The target here is stage V sporulation protein G (SpoVG) from bacteria, and the sequence may be only one domain of it. The binder is a nanobody.

Target sequence: MDVTDAKVYPVKDSKNKIRAYAHIVLNEALRLSGLKVIEGENGLFVGYPSEKGQDGKYHSLFNPITRESRNIIQDVVLENYERAIAAVL

The site is mostly helical, running from R67 to A86, with a short strand (G43, L44, F45) and loop residues N42 and L89 beside it. It mixes charges: D75, E79 and E82 are acidic, R67, R70 and R83 are basic, and L44, F45, V76 and L78 add greasy surface. Everything below, poses and binding outcomes alike, was computed; none of it was measured at the bench.

Starting nanobody: EVQLVESGGGLVRAGGSLRLSCAASLRSSDLRPESMGWFRQDPGKEREFVAAIYSLSGDTSYPDSVKGRFTISKDNARNAVYLQMNNLKPEDTAVYYCAVFASDRELGVLRAYWGQGTQVTVSS

Backbone model:
């Protein structure tokens, strides 16, 4: 699984923990949108889009199901985030 | 778990040069460095970004205030990062902090780790 493109869109003057929105392209073939860069208690991580189901609980629309795929996505998205916020300085 | 040791600061005349060094010790197998960089701060002001080098791309970033004068580099064998500062100006006077941004694979987050700082003073 290769992340072949990533676009990160920082949020200016955010009043919540969302620092950016992002999309990625997998294997030059699949675009996944609605990713978020989130500042949690223990550091930055990537959030995935979710919806409230009929059971009243939130369910991810998609997410990595292996540590390897999670790490690949996070490494690419968070490096692009760091570079994007450095460019506006 | 993470130790950062900065060195190379000091007093220099305007137009001079300094080379800062930062050695990182990451003792946990769950920590993966994503980027290393330098920030600076005057008393009573916010910390200012100075330079970064990114592990995946190998790219570097600099703000316009130092671009062309400062160069960041790293030595992967020593887990060290360097800042070559040329044509120094009095406005470059600050405490310089080394930073490592590392993924914690167990927690699934990116964390920042900071050194204690090294003083750089540029006299007229």
């Amino acid at each position: 699984m290769d992340v072949t493109d990533a676009k990160v869109y920082p949020v200016k003057d955010s009043k919540n923990k969302i620092r950016a929105y992002a999309h990625i392209v997998l294997n030059e073939a699949l675009r996944l949108s609605g990713l978020k860069v989130i500042e949690g208690e223990n550091g930055l991580f990537v959030g995935y889009p979710s919806e409230k189901g009929q059971d009243g609980k939130y369910h991810s629309l998609f997410n990595p199901i292996t540590r390897e795929s999670r790490n690949i996505i996070q490494d690419v998205v968070l490096e692009n985030y760091e570079r994007a916020i450095a460019a506006v300085l | 778990e993470v130790q950062l040791v900065e060195s190379g600061g000091g007093l220099v005349r305007a137009g001079g040069s300094l080379r800062l060094s930062c050695a990182a010790s990451l003792r946990s197998s769950d920590l993966r460095p994503e980027s290393m960089g330098w920030f600076r701060q005057d008393p009573g002001k916010e910390r200012e970004f100075v330079a970064a080098i990114y592990s995946l791309s190998g790219d570097t970033s600099y703000p316009d205030s130092v671009k062309g004068r400062f160069t960041i580099s790293k030595d992967n064998a020593r887990n060290a990062v360097y800042l070559q500062m040329n044509n120094l100006k009095p406005e470059d006077t600050a405490v310089y902090y080394c930073a490592v941004f590392a993924s914690d694979r167990e927690l699934g987050v990116l964390r920042a780790y900071w050194g204690q700082g090294t003083q750089v003073t540029v006299s007229s």

Numbering is sequential along each chain, not an antibody scheme. In the starting model, the binder's CDR2 lay along the target's helix: Y54 packed on E79, E82 and R83, L56 on D75, V76 and E79, and D59 formed a salt bridge with R83. CDR3 covered the strand and the rest of the helix through R105, G108, V109, L110 and R111. In CDR1, S35 hydrogen-bonded E82, while E34 sat close to D75 and E79, acid against acid. Framework residue F49 packed on A86 and L89.

The first variant combined Y54I, S55Y, L56N and R105N. Y54 and L56 had the helix contacts just described, S55 only grazed E79, and R105 packed on N71, made a salt bridge with D75 and used its backbone to hydrogen-bond R70. With all four examined together, predicted binding to the target was greatly diminished. The model gave no pose worth trusting, so there are no new contacts to read. One likely factor is that L56N put a polar side chain where a greasy one had packed, but the four can't be separated.

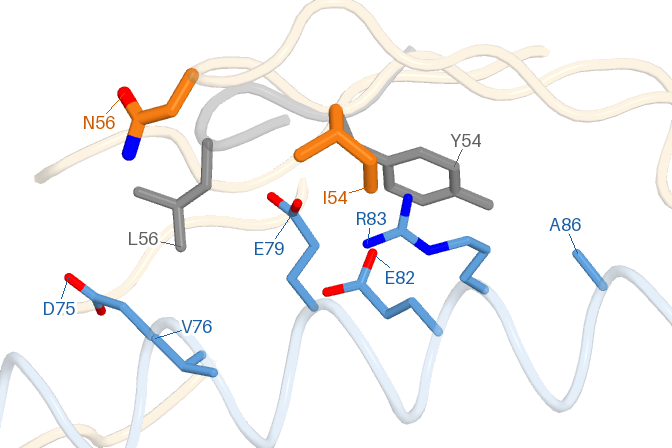
Y54I and L56N laid onto the earlier design's pose, near target residues D75, V76, E79, E82, R83 and A86; old side chains are gray, new ones orange and target residues blue. Only one of the repeated predictions is pictured each time, with dashes for its possible hydrogen bonds; only those that persist from model to model count as bonds in the text.

Next came R105Y alone, replacing the CDR3 arginine that bridged D75 and packed on N71. Scored against the starting design, the variant's predicted verdict was strongly detrimental. Again the modelled pose was unreliable. Tyrosine is neutral, so the salt bridge with D75 could not survive, which probably hurt.

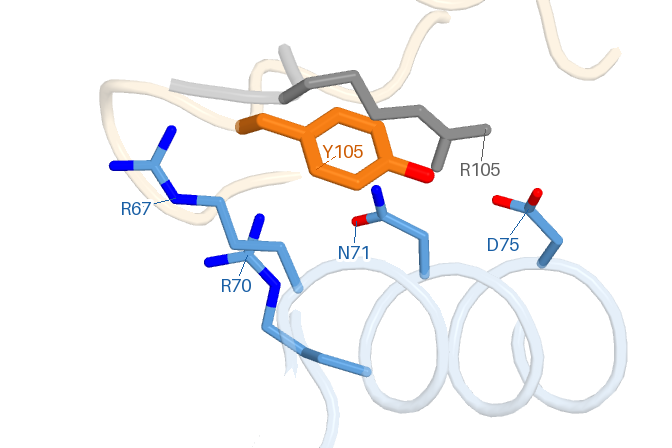
R105Y laid onto the earlier design's pose, with target residues R67, R70, N71 and D75.

The third variant carried S35T, Y54T, L56I and D59Y. The old residues were the S35 hydrogen bond to E82, the Y54 and L56 packing along the helix, and the D59 salt bridge with R83. Predicted affinity class for the set: severely compromised. No dependable pose came out. D59Y removed the charge that paired with R83 and Y54T removed an aromatic ring, and either loss could have contributed.

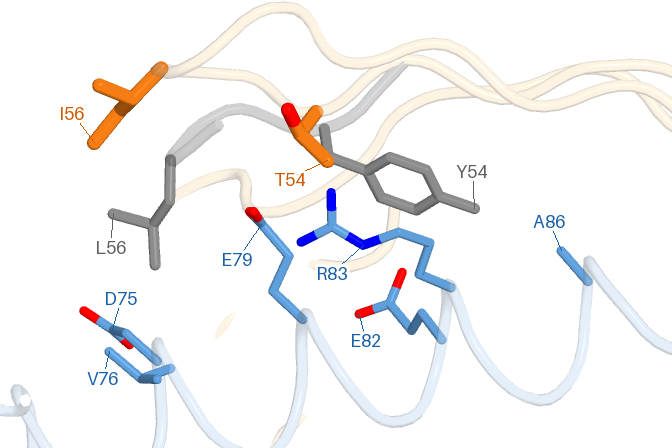
L56I and Y54T laid onto the earlier design's pose, with target residues D75, V76, E79, E82, R83 and A86.

Then a single substitution, L110F. In CDR3, L110 packed on L44, L78 and E82 and paired backbone to backbone with L44. Now, when it comes to L110F, predicted binding to the target got much worse. The model did not settle on a trustworthy placement. My inference is that the larger, flat ring was a poor fit for the space the leucine had filled.

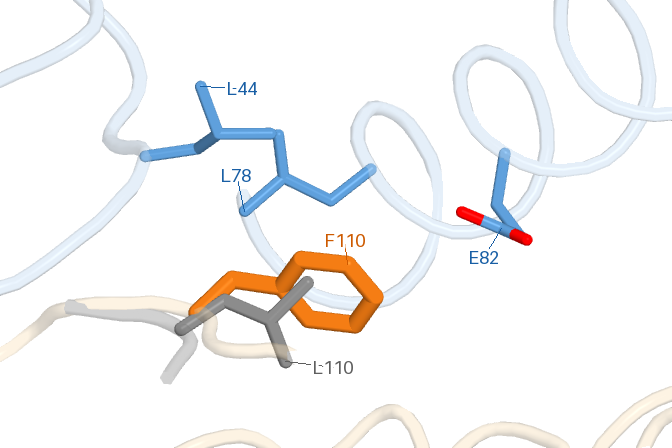
L110F beside target residues L44, L78 and E82.

The fifth variant held L56F, S57D, S103G and V109Y. L56 had its usual helix packing, S57 hydrogen-bonded E79 and R83, S103 only brushed D75, and V109 packed on N42, G43 and F45. In this mutant, predicted target binding was heavily diminished, with no interpretable pose. S57D placed a negative charge near E79, a plausible source of repulsion, though R83 is also close and three other changes came with it.

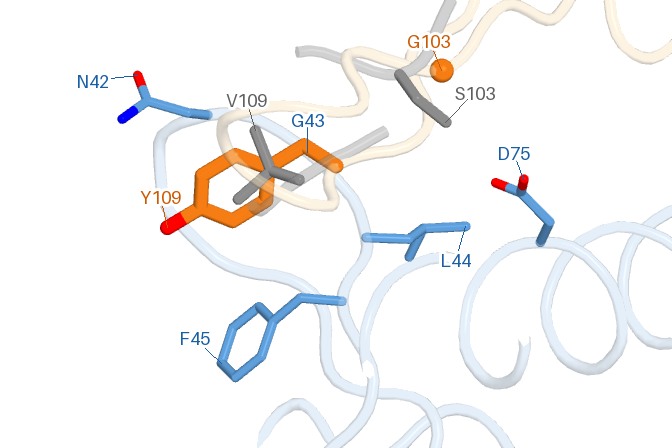
V109Y and S103G, with target residues N42, G43, L44, F45 and D75.

Here E34R, L56Y, R105H and R111S were examined together. E34 sat among like charges at D75 and E79, L56 and R105 had the contacts above, and R111 packed on N42 while its side chain hydrogen-bonded N42's backbone. Predicted binding was diminished by the set, plainly but less drastically than in the variants before it. The pose was again too uncertain to read. R111S swapped a long side chain for a very short one, so some contact with N42 was probably lost; what E34R did on its own can't be told from this.

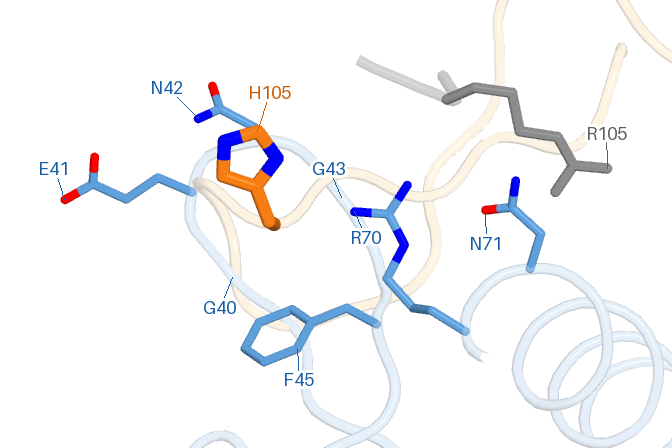
R105H laid onto the earlier design's pose, with target residues G40, E41, N42, G43, F45, R70 and N71.

S55N was tried by itself, at a CDR2 position that merely grazed E79. Scored against the starting design, the variant's predicted verdict was strongly beneficial, and it became the current lead. The listed contacts don't explain a gain of that size: N55 still only grazed E79, and E34 even lost its packing on D75, though it also moved out of close range of E79.

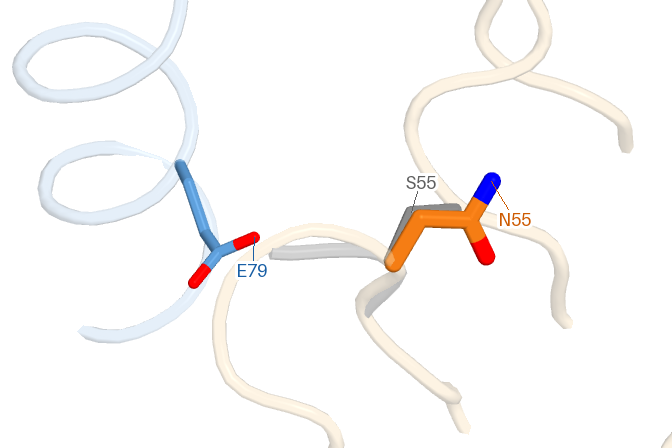
S55N beside target residue E79.

With S55N in place, R105Y was tested again. In the current lead, R105 still packed on N71 and bridged D75, and its backbone now hydrogen-bonded both R67 and R70. Predicted affinity class for R105Y in this background: compromised, by a plain margin, so the lead kept its arginine. This time the pose could be read. Y105 kept the backbone bonds and the N71 packing, and it packed on and hydrogen-bonded D75. Trading a salt bridge for a neutral hydrogen bond may account for the drop, and E34 was once more close to both D75 and E79.

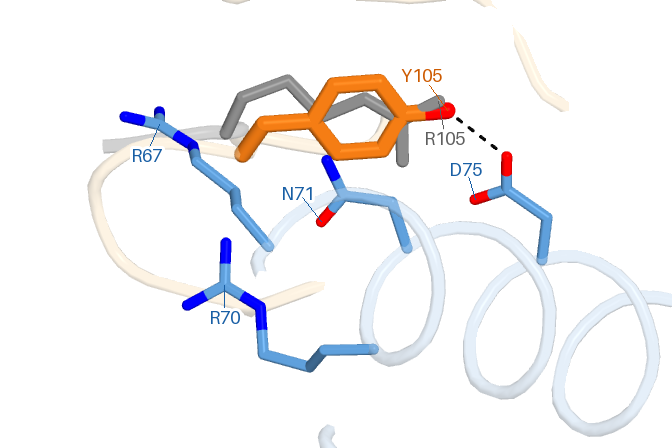
R105Y with target residues R67, R70, N71 and D75.

The next variant put Y54N, D59T, F101L and R105Y onto the lead. Y54 packed on E79, E82 and R83, D59 bridged R83, F101 barely reached E82, and R105 bridged D75. Now, when it comes to this set, predicted binding to the target got much worse, and no reliable pose emerged. Two salt-bridging side chains became neutral at once, which likely mattered, but the shares can't be divided.

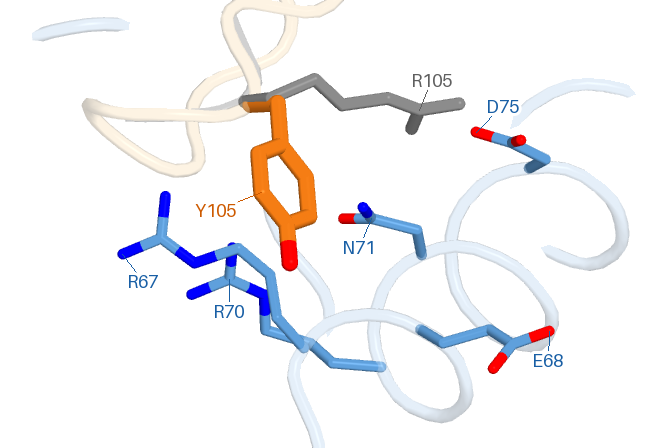
R105Y laid onto the earlier design's pose, with target residues R67, E68, R70, N71 and D75.

S35A, S57D, V109I and L110G followed. S35 hydrogen-bonded E82, S57 bonded E79 and R83, V109 packed against the strand, and L110 packed on L44, L78 and E82. In this mutant, predicted target binding was severely diminished, and the pose could not be trusted. L110G deleted a whole greasy side chain from the contact with L44 and L78, a likely contributor among four.

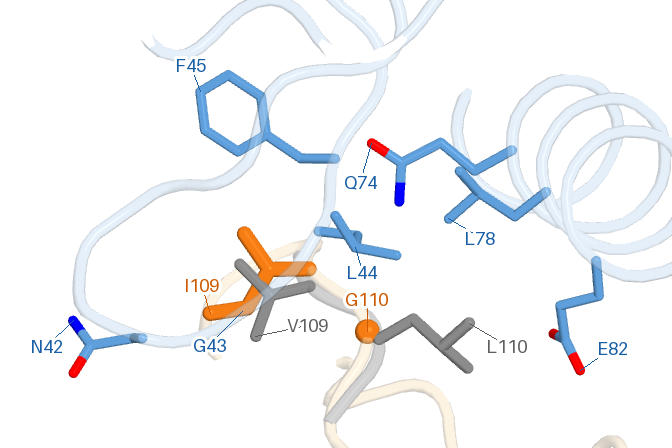
V109I and L110G laid onto the earlier design's pose, with target residues N42, G43, L44, F45, Q74, L78 and E82.

Here L56F, L107Q, V109I and L110F were examined as a group. L56 packed on V76 and E79 in the lead, L107 only skimmed N42, and V109 and L110 had the strand-side contacts already described. Predicted binding was greatly diminished by the group, again without a usable pose. Three of the four enlarged a greasy side chain that was already packed, so crowding is a reasonable guess.

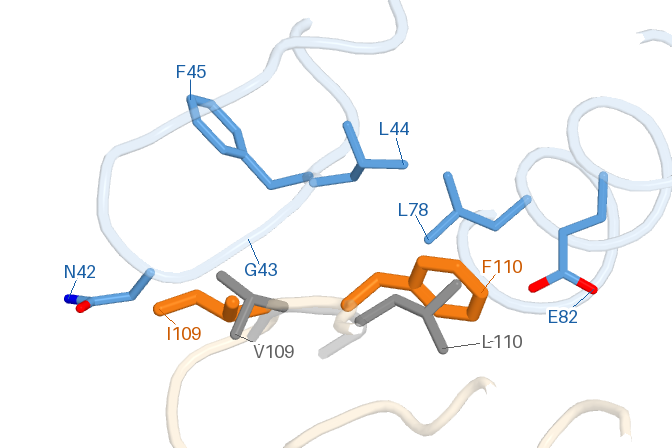
L110F and V109I, with target residues N42, G43, L44, F45, L78 and E82.

The next set was R32K, E34N, R105Y and R111Y. R32 had no steady target contact, E34 sat near D75 with like charge, R105 bridged D75, and R111 held N42. Scored against the lead, the variant's predicted verdict was inconsequential, so the lead stayed as it was. K32 still touched nothing steadily, N34 lightly touched D75, L78, E79 and E82, Y105 hydrogen-bonded D75, and Y111 packed on N42, while V109 lost packing on N42 and F45. Removing the acid at 34 may have offset the loss of R105's charge, but this set doesn't isolate that.

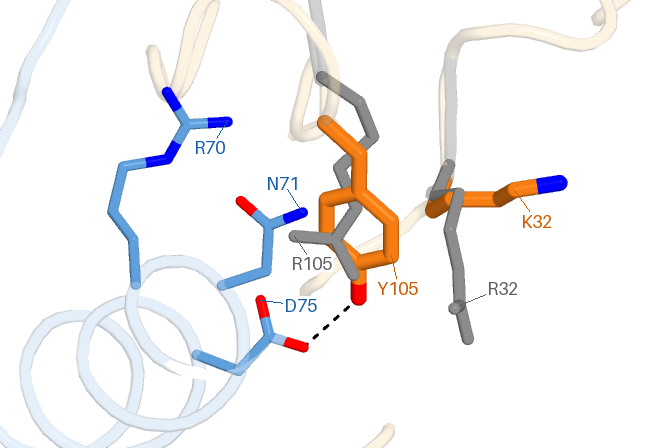
R105Y and R32K, with target residues R70, N71 and D75.

L56F was then made alone. L56 packed on V76 and E79, with a backbone hydrogen bond to E79. Predicted affinity class for L56F: severely compromised. There was no confident placement to inspect. As an inference, the bulkier aromatic ring did not suit the spot where leucine had packed.

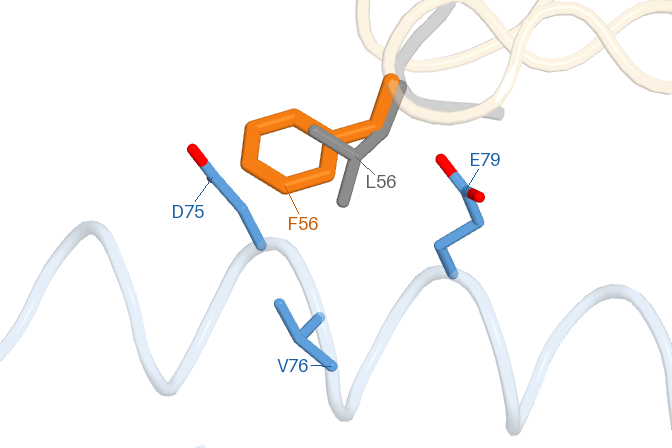
L56F beside target residues D75, V76 and E79.

Y54N also went in alone, replacing the tyrosine that packed on E79, E82 and R83. Now, when it comes to Y54N, predicted binding to the target got much worse, and the pose was unreliable. Asparagine is smaller and has no ring, so it probably could not cover the same helix surface.

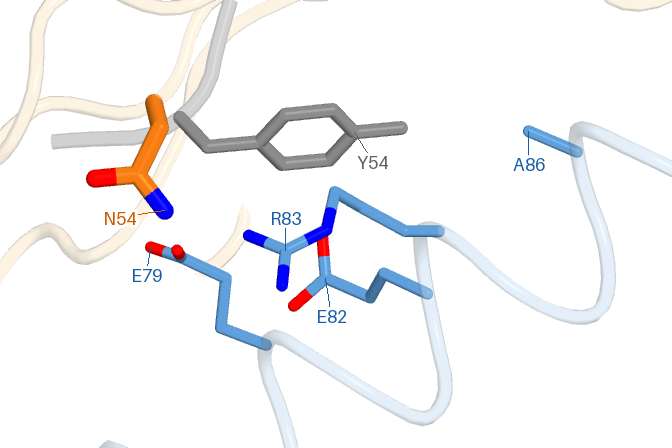
Y54N laid onto the earlier design's pose, with target residues E79, E82, R83 and A86.

Then came E34R, D59E, F101R and R105Y on the S55N lead. E34 was close to D75 with like charge, D59 bridged R83, F101 barely touched E82, and R105 bridged D75. In this mutant, predicted target binding was enhanced, by a plain margin, and all four substitutions joined the current lead. R34 packed on D75 and bridged it, E59 kept the R83 bridge and added packing, R101 packed on E82 and bridged it, and Y105 packed on N71 and D75 and hydrogen-bonded D75. S103 gained a hydrogen bond to D75. The likely theme is better charge matching, with R34 perhaps covering for the charge lost at 105, though the four were never separated.

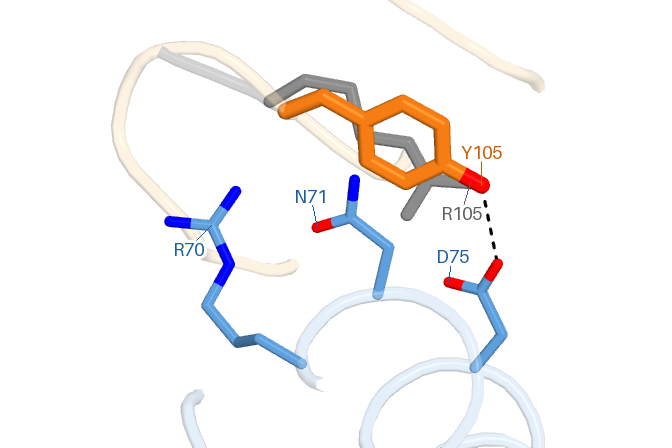
R105Y with target residues R70, N71 and D75.

Onto that new lead went Y54R, L56F, S61R and L110F. Y54 and L56 packed along the helix, S61 barely touched A86, and L110 packed on L44, L78 and E82. Here the four were examined together, and predicted binding was diminished by them, by a plain margin. The nanobody shifted in the model. R54 and R61 hydrogen-bonded the backbone near the target's C-terminal end (A87 and L89 for R54, A87 for R61), but F56 had no steady contact, F110 no longer packed on L44, and S35 lost its bond to E82. The new bonds probably didn't repay the lost packing.

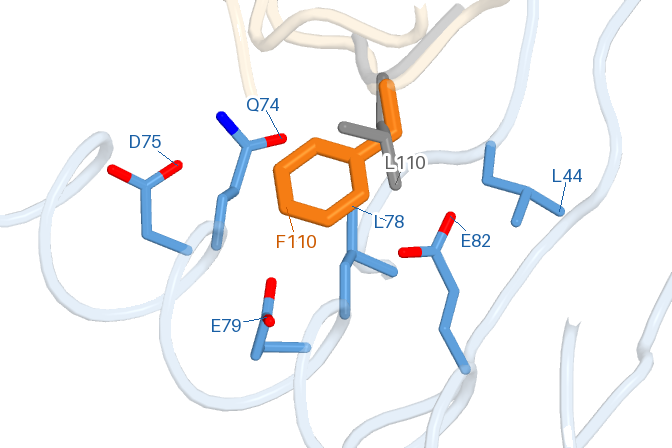
L110F with target residues L44, Q74, D75, L78, E79 and E82.

The last variant was G108A, at a CDR3 glycine whose backbone hydrogen-bonded Q74. Scored against the lead, its predicted verdict was inconsequential, and the lead was left unchanged. A108 kept the Q74 bond and added packing on R70. A methyl group is a small addition, so a small effect is unsurprising.

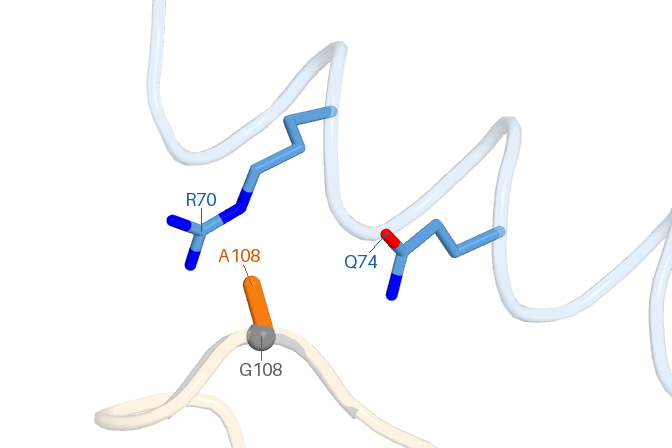
G108A with target residues R70 and Q74.

The best design overall was therefore the start plus S55N, E34R, D59E, F101R and R105Y, predicted to bind far better than the start.

Final nanobody: EVQLVESGGGLVRAGGSLRLSCAASLRSSDLRPRSMGWFRQDPGKEREFVAAIYNLSGETSYPDSVKGRFTISKDNARNAVYLQMNNLKPEDTAVYYCAVRASDYELGVLRAYWGQGTQVTVSS

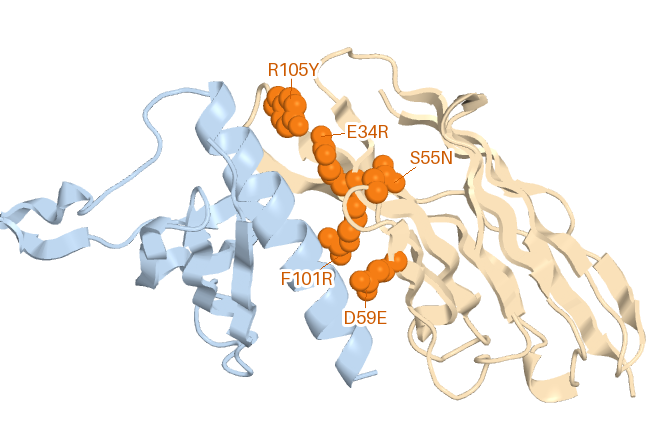
The whole final complex, with the target in pale blue, the binder in pale orange and the side chains that differ from the start as orange spheres.

So what does this target want from a binder? The predictions favor a greasy, well-fitted core with matched charges around it. At 56 and 110, leucine was favored: phenylalanine alone did badly at each, and every other replacement there sat in a losing set. At 54, keep the tyrosine; asparagine alone was costly, and isoleucine, threonine and arginine appeared only in sets that lost ground. V109 looks best left as valine against N42 and G43, though its changes were never tested singly.

Around that core, the predictions favor basic side chains facing D75 and E82, as with R34 and R101, and an acid at 59 facing R83. That support comes from one combined variant, and E34R also appeared in a set that lost. Position 105 depends on its surroundings: tyrosine hurt alone in two backgrounds, yet was carried in the winning set alongside R34. Asparagine at 55 has the clearest single-substitution support, even though its contacts don't say why. Position 108 tolerated alanine, and R111 is a sensible anchor on N42, where tyrosine was tolerated within a neutral set.

What to avoid, on these predictions: extra bulk at 56 or 110, losing the ring at 54, and acids facing D75, E79 or E82. The last is partly an inference from charge, since S57D was only ever tested in company.